Side-chain requirements of a minibinder against a Microscilla marina STAS/SEC14 domain protein

The target is a STAS/SEC14 domain-containing protein from Microscilla marina, and the sequence used may represent one domain of it. The binder is a 75-residue minibinder with three helices.

Target sequence: MPPPVFGVFTGKNKHLISLQQPSNYSLLFHYLLITIMELYQNKFVKITYDQEARICIGNWTEETSTATADDFKEWNQRLVEKIEQYKPMGFLANTLNYKFIITPDLQEWSATNVFGRFAKAGVIRIALTVPEDFYSQVALEQFVDEYEGRRIKNRYFSDLGEAKTWLTSLH

Starting binder sequence: MSLKEKVLPLLMAQGFGLTIDFALPKEKDEEKTKKQIKKLKKIWEVFEDENASDEEVKKAYDKYAKLFKEVRLSQ

Predicted complex (target, then binder):
């Protein structure tokens, strides 16, 4: 509640809005930090947590084109540790820029060591944002073939906003 | 653009989703998952073969796409 400064000379009138009061910007900035937390970052992925929505978000970068199997294991180990720590209701994987080819051995490893632990931590929805041309391939089949009996429901989207809307639509 | 170059972006997008789908709990399907991984390894031999023809790559991708749907749909 900063004062304005139309004329009242000084910061004594902090009842009105003043851009010269950094504490108001600092408070707004701290509020944003409280609701959105950065949990981990390297050149391949940034992991954040939206506390109000209870959604963990992974944002992979184009640098994943240079990644090794060890890099793949590392970012997934960090991810599952954060999932177990924060126990989000949902996970959003932004794979729009994802350029890593997951081999069958890595498929087996991650199914066991990563996503098997998501369900145990309480995750019930996973959204993947994917490039439009791939989304077009799965969109109709996804709608018709959605399996309601799954413990974790996962869905593909081409738009981050739609993915977040679905993740938070628990009714 | 070669067929292999057209397939790679699809493998990247599908691969992430396939990892999740292999992990989703279904009725006693550990044996089934092992068989599906074995099929995937066989398909992958073609994708790793730098000398594979476009026809071989297309055939392999058709098998991969069928497997992707099979894993996703839980039958």
């Amino acid at each position: 509640m900063p004062p304005p400064v139309f004329g009242v000379f000084t910061g004594k009138n902090k009842h009105l809005i003043s851009l010269q009061q950094p504490s108001n910007y600092s408070l707004l900035f701290h509020y944003l930090l409280i609701t959105i937390m950065e949990l981990y970052q390297n050149k391949f992925v940034k992991i954040t947590y939206d506390q109000e929505a209870r959604i963990c978000i992974g944002n992979w970068t184009e640098e994943t084109s240079t990644a090794t199997a060890d890099d793949f294991k590392e970012w997934n180990q960090r991810l599952v540790e954060k999932i177990e720590q924060y126990k989000p209701m949902g996970f959003l994987a932004n794979t729009l820029n994802y350029k890593f080819i997951i081999t069958p051995d890595l498929q087996e490893w991650s199914a066991t060591n990563v996503f098997g632990r998501f369900a145990k931590a309480g995750v019930i929805r996973i959204a993947l944002t994917v490039p439009e041309d791939f989304y077009s391939q799965v969109a109709l089949e996804q709608f018709v073939d959605e399996y309601e009996g799954r413990r974790i429901k996962n869905r593909y989207f081409s738009d981050l906003g739609e993915a977040k809307t679905w993740l938070t639509s628990l009714h | 653009m070669s067929l292999k170059e057209k397939v790679l972006p699809l493998l990247m997008a599908q691969g992430f989703g396939l990892t999740i789908d292999f992990a989703l709990p279904k009725e006693k399907d550990e044996e089934k998952t092992k068989k599906q991984i074995k099929k995937l390894k066989k398909i992958w031999e073609v994708f790793e073969d730098e000398n594979a023809s476009d026809e071989e790559v297309k055939k392999a991708y058709d098998k991969y796409a069928k497997l992707f749907k099979e894993v996703r749909l839980s039958q």

The site spans a target helix bearing P104, Q107 and F115, the loop preceding it, neighbouring strands that carry L128, N154 and Y156, and a separate helical stretch at F134. Binder helix 1 lies across this surface, with helix 2 near target P104 and helix 3 near target Y156. All structures here, and all verdicts on whether a substitution strengthens, weakens or maintains binding, come from computation rather than experiment. Each design alters the binder and is compared with the reference, the best design up to that point, which is replaced only when a design ranks higher.

(1) I37L, in helix 2, is predicted to be harmless, and the starting design remains the reference. Leucine rests against target E108 as isoleucine does, while binder R72 gains a hydrogen bond to target N154. Either nonpolar isomer seems able to cover the aliphatic part of the glutamate.

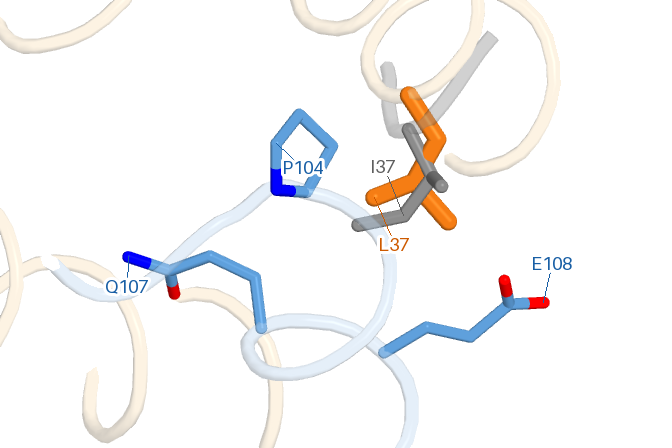
Binder substitution I37L near target P104, Q107 and E108, with the old side chain in gray, the new one in orange and target residues in blue. The close-ups each come from a single predicted structure, whose polar contacts are dashed; some don't hold up in repeat predictions, and the text doesn't count them.

(2) With R72S, in helix 3, predicted affinity falls. Arginine lies against target Y156 and makes a backbone hydrogen bond with target R150, despite their like charges. Serine only grazes Y156, and the salt bridge from binder D21 to target R150 also disappears. Serine is probably too short to span this gap.

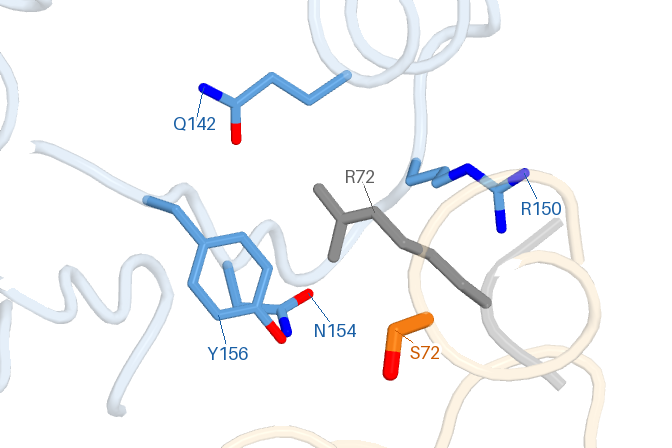
R72S beside target R150, N154 and Y156.

(3) L40I, in helix 2, is predicted to impair binding. Leucine touches target P104 and Q107, whereas isoleucine reaches only P104. The hydrogen bonds from binder G15 and T19 to target Q107 are lost too, although new packing appears along helix 1. Leucine may hold the glutamine in position for those bonds in a way that its β-branched isomer cannot.

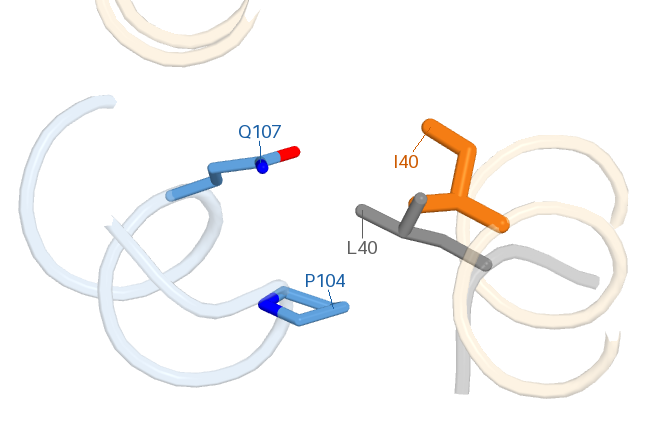
L40I beside target P104 and Q107.

(4) I37N, in helix 2, lowers predicted affinity. Asparagine retains little of the packing against target E108, and binder L18 and the T19 backbone lose their contacts with target Q107. Since leucine is tolerated here, the position appears to need nonpolar bulk more than one exact shape.

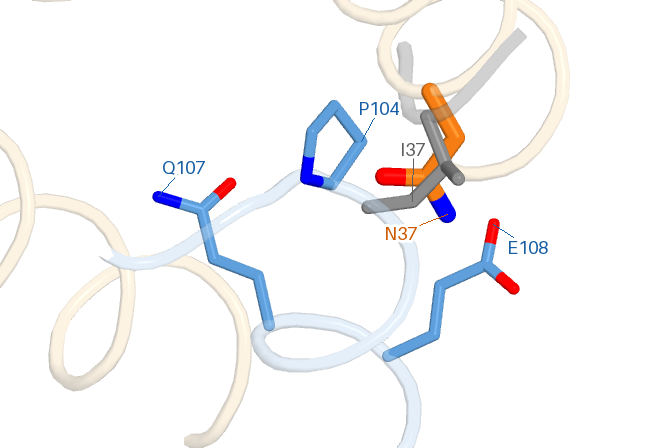
I37N with target P104, Q107 and E108.

(5) R72N, in helix 3, ranks lower than the reference. Asparagine merely brushes target N154 and Y156, and the backbone hydrogen bond with target R150 is gone. As with serine, hydrogen-bonding capacity seems of little use on a short side chain.

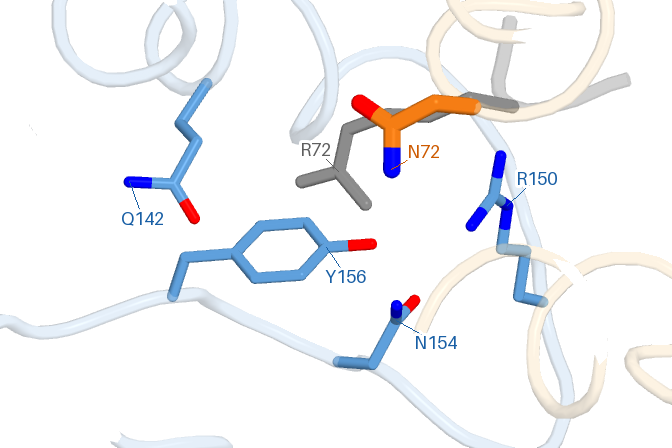
R72N with target R150, N154 and Y156.

(6) A13P, in helix 1, is predicted to improve binding and is carried forward in the new reference. Alanine contacts target F134 alone, while proline also reaches target V130. Proline often disrupts helices, but here its ring plausibly fills a hydrophobic recess, and it may also stiffen the local backbone.

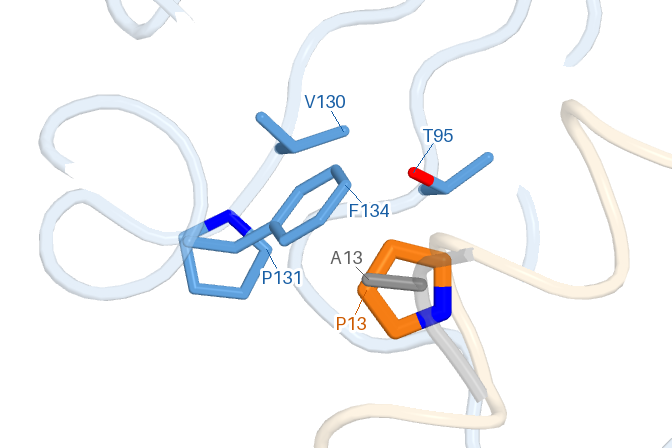
A13P near target V130 and F134.

(7) With A23G, at the end of helix 1, predicted affinity rises, and the reference now carries A13P/A23G. The alanine's packing on target A111 and F115 gives way to a main-chain hydrogen bond with target G116. Binder F22 now meets target A111, while binder T19 leaves target S110. Removing the methyl group probably lets the backbones approach, repaying the lost packing.

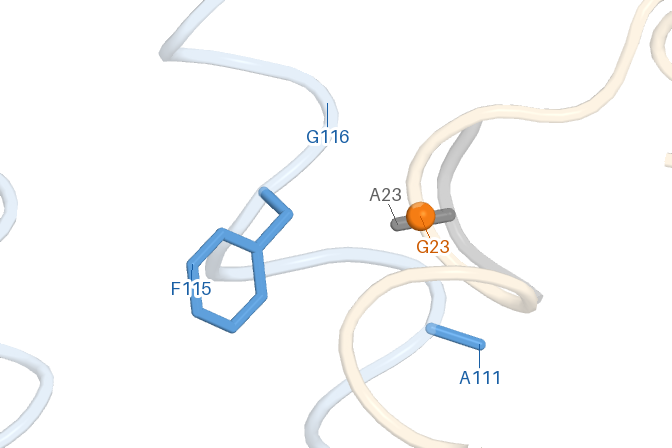
A23G near target A111, F115 and G116.

(8) M12K, in helix 1, is predicted to be harmful. Methionine lies along Y98, K99 and I101 of the target loop, and lysine keeps only the latter two. A charged tip is likely a poor replacement for the thioether on this surface, particularly beside the target's own lysine.

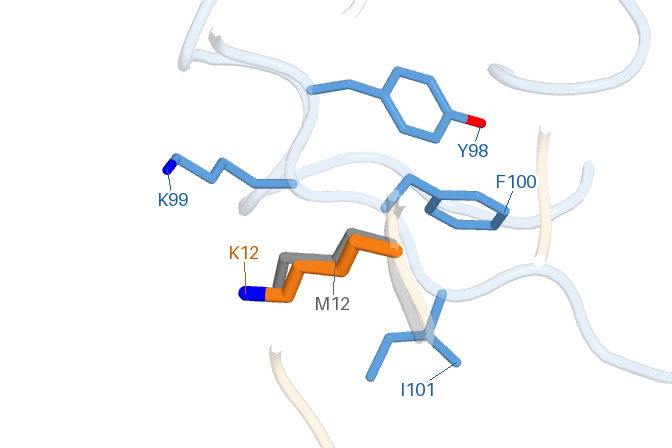
M12K against target Y98, K99 and I101.

(9) For F68Y, in helix 3, predicted affinity decreases. Phenylalanine packs against target Y156, and tyrosine exchanges that packing for a hydrogen bond to the same residue. The bond may not compensate for the lost nonpolar contact and the cost of stripping water from a hydroxyl.

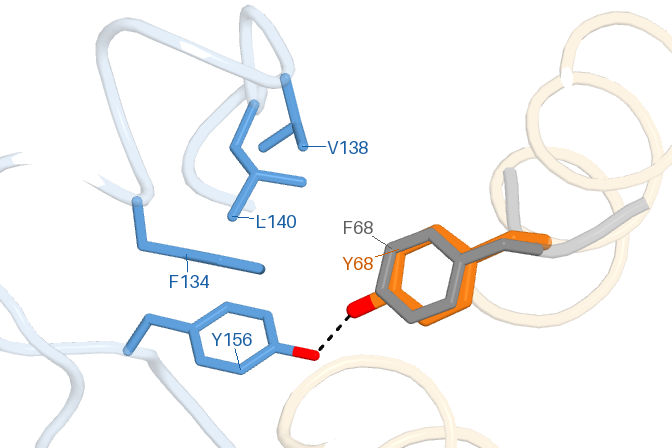
F68Y among target F134, V138, L140 and Y156.

(10) G15L, in helix 1, ranks lower. The backbone hydrogen bond to target Q107 survives, but leucine adds no packing, and binder F22 and I37 lose contact with target A111 and Q107, respectively. A large side chain may crowd a point where the helix runs close to the target.

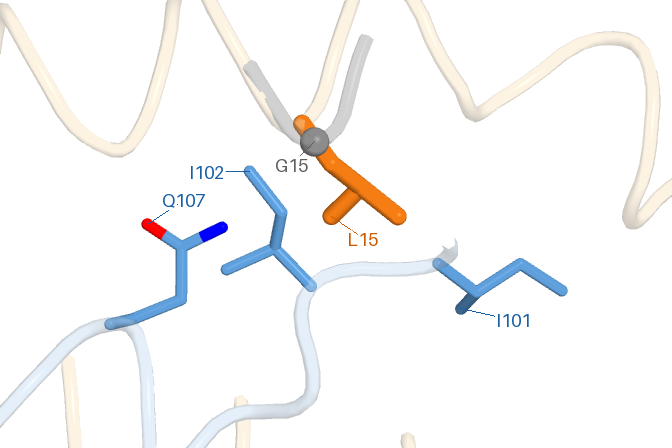
G15L near target I101, I102 and Q107.

(11) R72Q, in helix 3, is predicted to impair binding. In the current reference, arginine hydrogen-bonds to both the backbone and side chain of target N154, besides contacting target R150 and Y156. Glutamine instead packs on target E141 and bonds to its backbone. Binder D21 regains its salt bridge to target R150, but the new contacts apparently do not replace those of arginine.

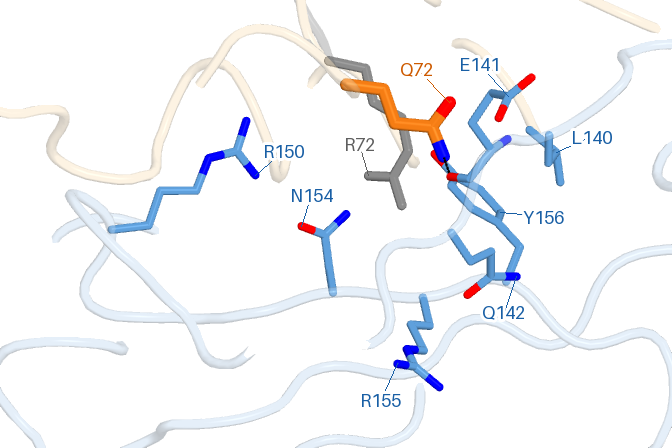
R72Q with target E141, R150, N154 and Y156.

(12) With T19Y, in helix 1, predicted affinity falls. Threonine touches target F115 and bonds to target Q107 through both backbone and side chain. Tyrosine keeps the F115 contact, extends to target F72, I102, S110 and V114, and bonds to target N76. It gives up the side-chain bond to Q107, however, and binder L18 and I37 also leave that residue. The arrangement around the glutamine seems to matter more than a larger footprint.

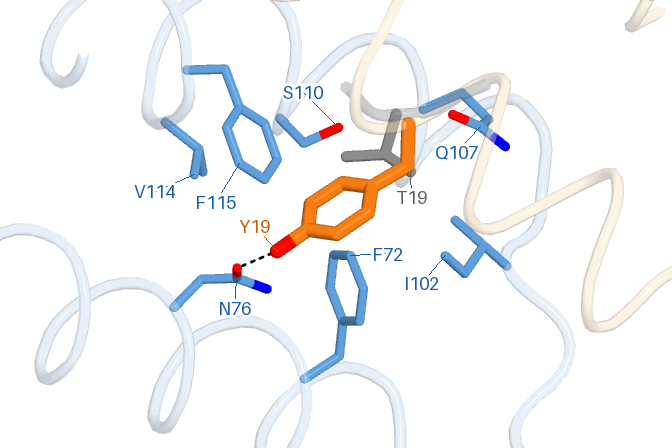
T19Y among target F72, N76, Q107, S110 and F115.

(13) Q75L, at the binder's C-terminus, is predicted to be harmful. Glutamine has only a marginal contact with target R150, and leucine has no persistent partner. An exposed hydrophobic residue may be unfavorable here, but the contacts offer no clear explanation.

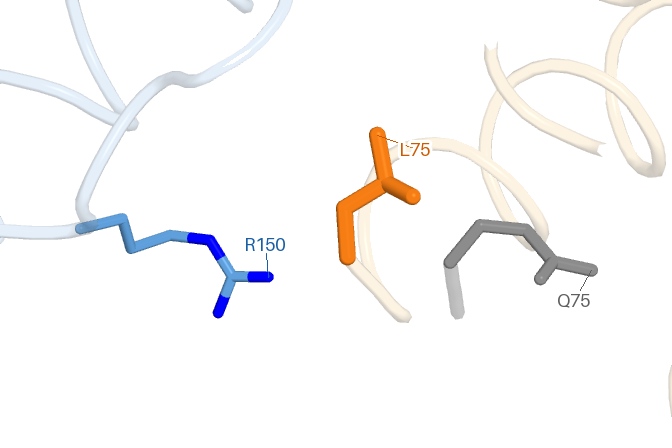
Q75L near target R150.

(14) K26I, in the loop after helix 1, leaves predicted affinity essentially unchanged and is not carried forward. Lysine has no lasting target contact, while isoleucine touches target A119, a peripheral gain that seems to count for little. Binder F22 and I37 lose target A111 and Q107 here as well, so those losses alone are weak explanations for other designs ranking lower.

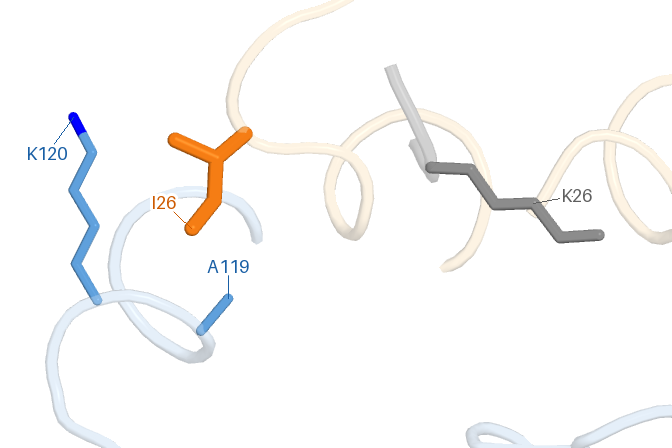
K26I near target A119 and K120, with the old binder laid onto the new pose.

(15) With W44L, in helix 2, predicted affinity falls sharply. Tryptophan covers target I101, T103 and P104, whereas leucine retains only P104. The binder shifts on the target, and its L18 loses contact with target Q107. The broad indole ring probably fixes helix 2 against the target loop, a task for which leucine is too small.

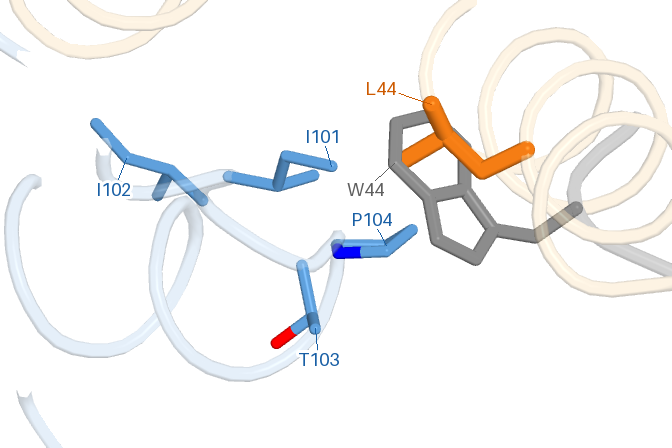
W44L against target I101, T103 and P104.

(16) Y61F, in helix 3, ranks lower than the reference. Neither ring contacts the target consistently, and the only loss elsewhere is binder F22 against target A111. The interface contacts do not account for this outcome.

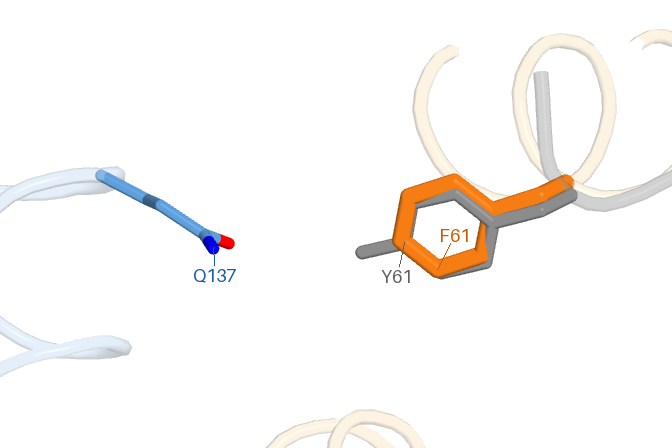
Y61F near target Q137.

(17) R72I, in helix 3, is predicted to impair binding severely. Isoleucine makes only glancing contact with target Y156 and forfeits the hydrogen bonds to target R150 and N154. Taken with serine, asparagine and glutamine, it suggests that the position needs both the reach and the hydrogen-bond donors of arginine, and isoleucine offers neither.

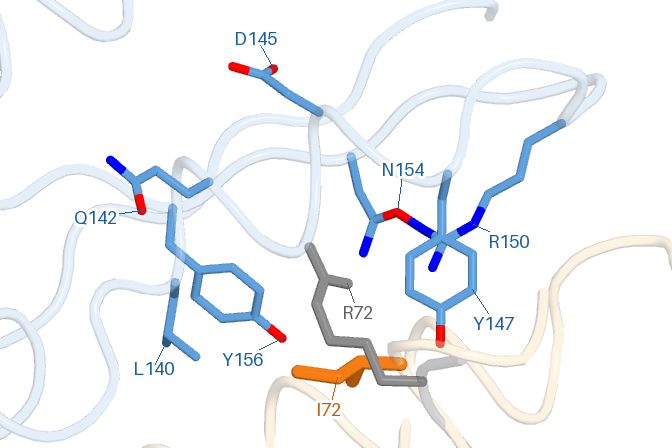
R72I with target R150, N154 and Y156.

(18) For Q14V, in helix 1, predicted affinity decreases steeply. Valine touches target F134 just as glutamine does, although binder F22 loses both target Q107 and A111. A β-branched residue next to binder P13 may distort the helix, but the contacts alone do not explain so large a drop.

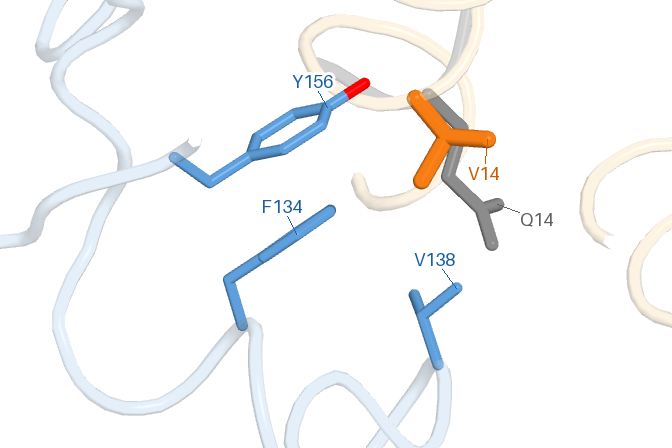
Q14V near target F134, V138 and Y156.

The best design overall is design 7, A13P/A23G, which ranks far higher than the starting design and has a confidently predicted interface.

Final binder sequence: MSLKEKVLPLLMPQGFGLTIDFGLPKEKDEEKTKKQIKKLKKIWEVFEDENASDEEVKKAYDKYAKLFKEVRLSQ

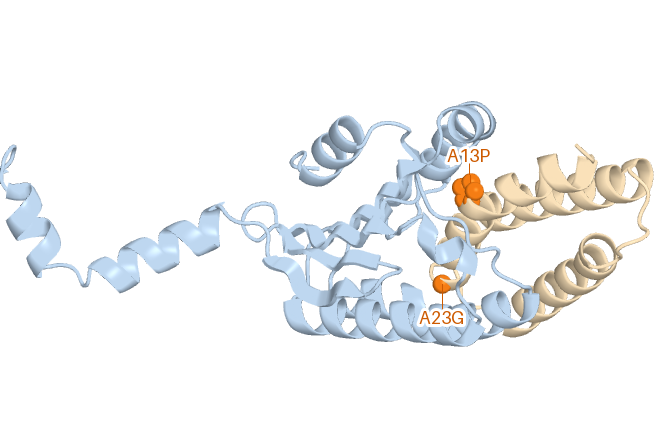
The final complex, with the target in pale blue, the binder in pale orange and the side chains that differ from the start as orange spheres.

The predictions favor a binder whose first helix fits closely against this target. Binder F16 sits among target W60, A93, T95, Y98 and L128, and binder I20 against target F115, I126 and L128, forming a hydrophobic centre that no substitution tests. Around it, the preferences are methionine at binder position 12 for the target loop, proline at 13 for target V130 and F134, glutamine over valine at 14, and glycine at 23 for a backbone bond to target G116. Target Q107 is the polar focus, best served by glycine at binder position 15, threonine at 19 and leucine at 40.

On the flanks, the predictions favor tryptophan at binder position 44 over target I101, T103 and P104, and isoleucine or leucine at 37 against target E108. Binder K41, also untested, forms salt bridges with target D105 and E108. Target Y156 is best met by phenylalanine at binder position 68 and arginine at 72, the latter also bonding to target N154. They disfavor shortening binder residues 44 or 72, enlarging 15 or 19, introducing β-branching at 14 or 40, and adding charge or polarity at 12, 37 or 68. Binder Y61 and Q75 are also best retained, though the contacts do not show why.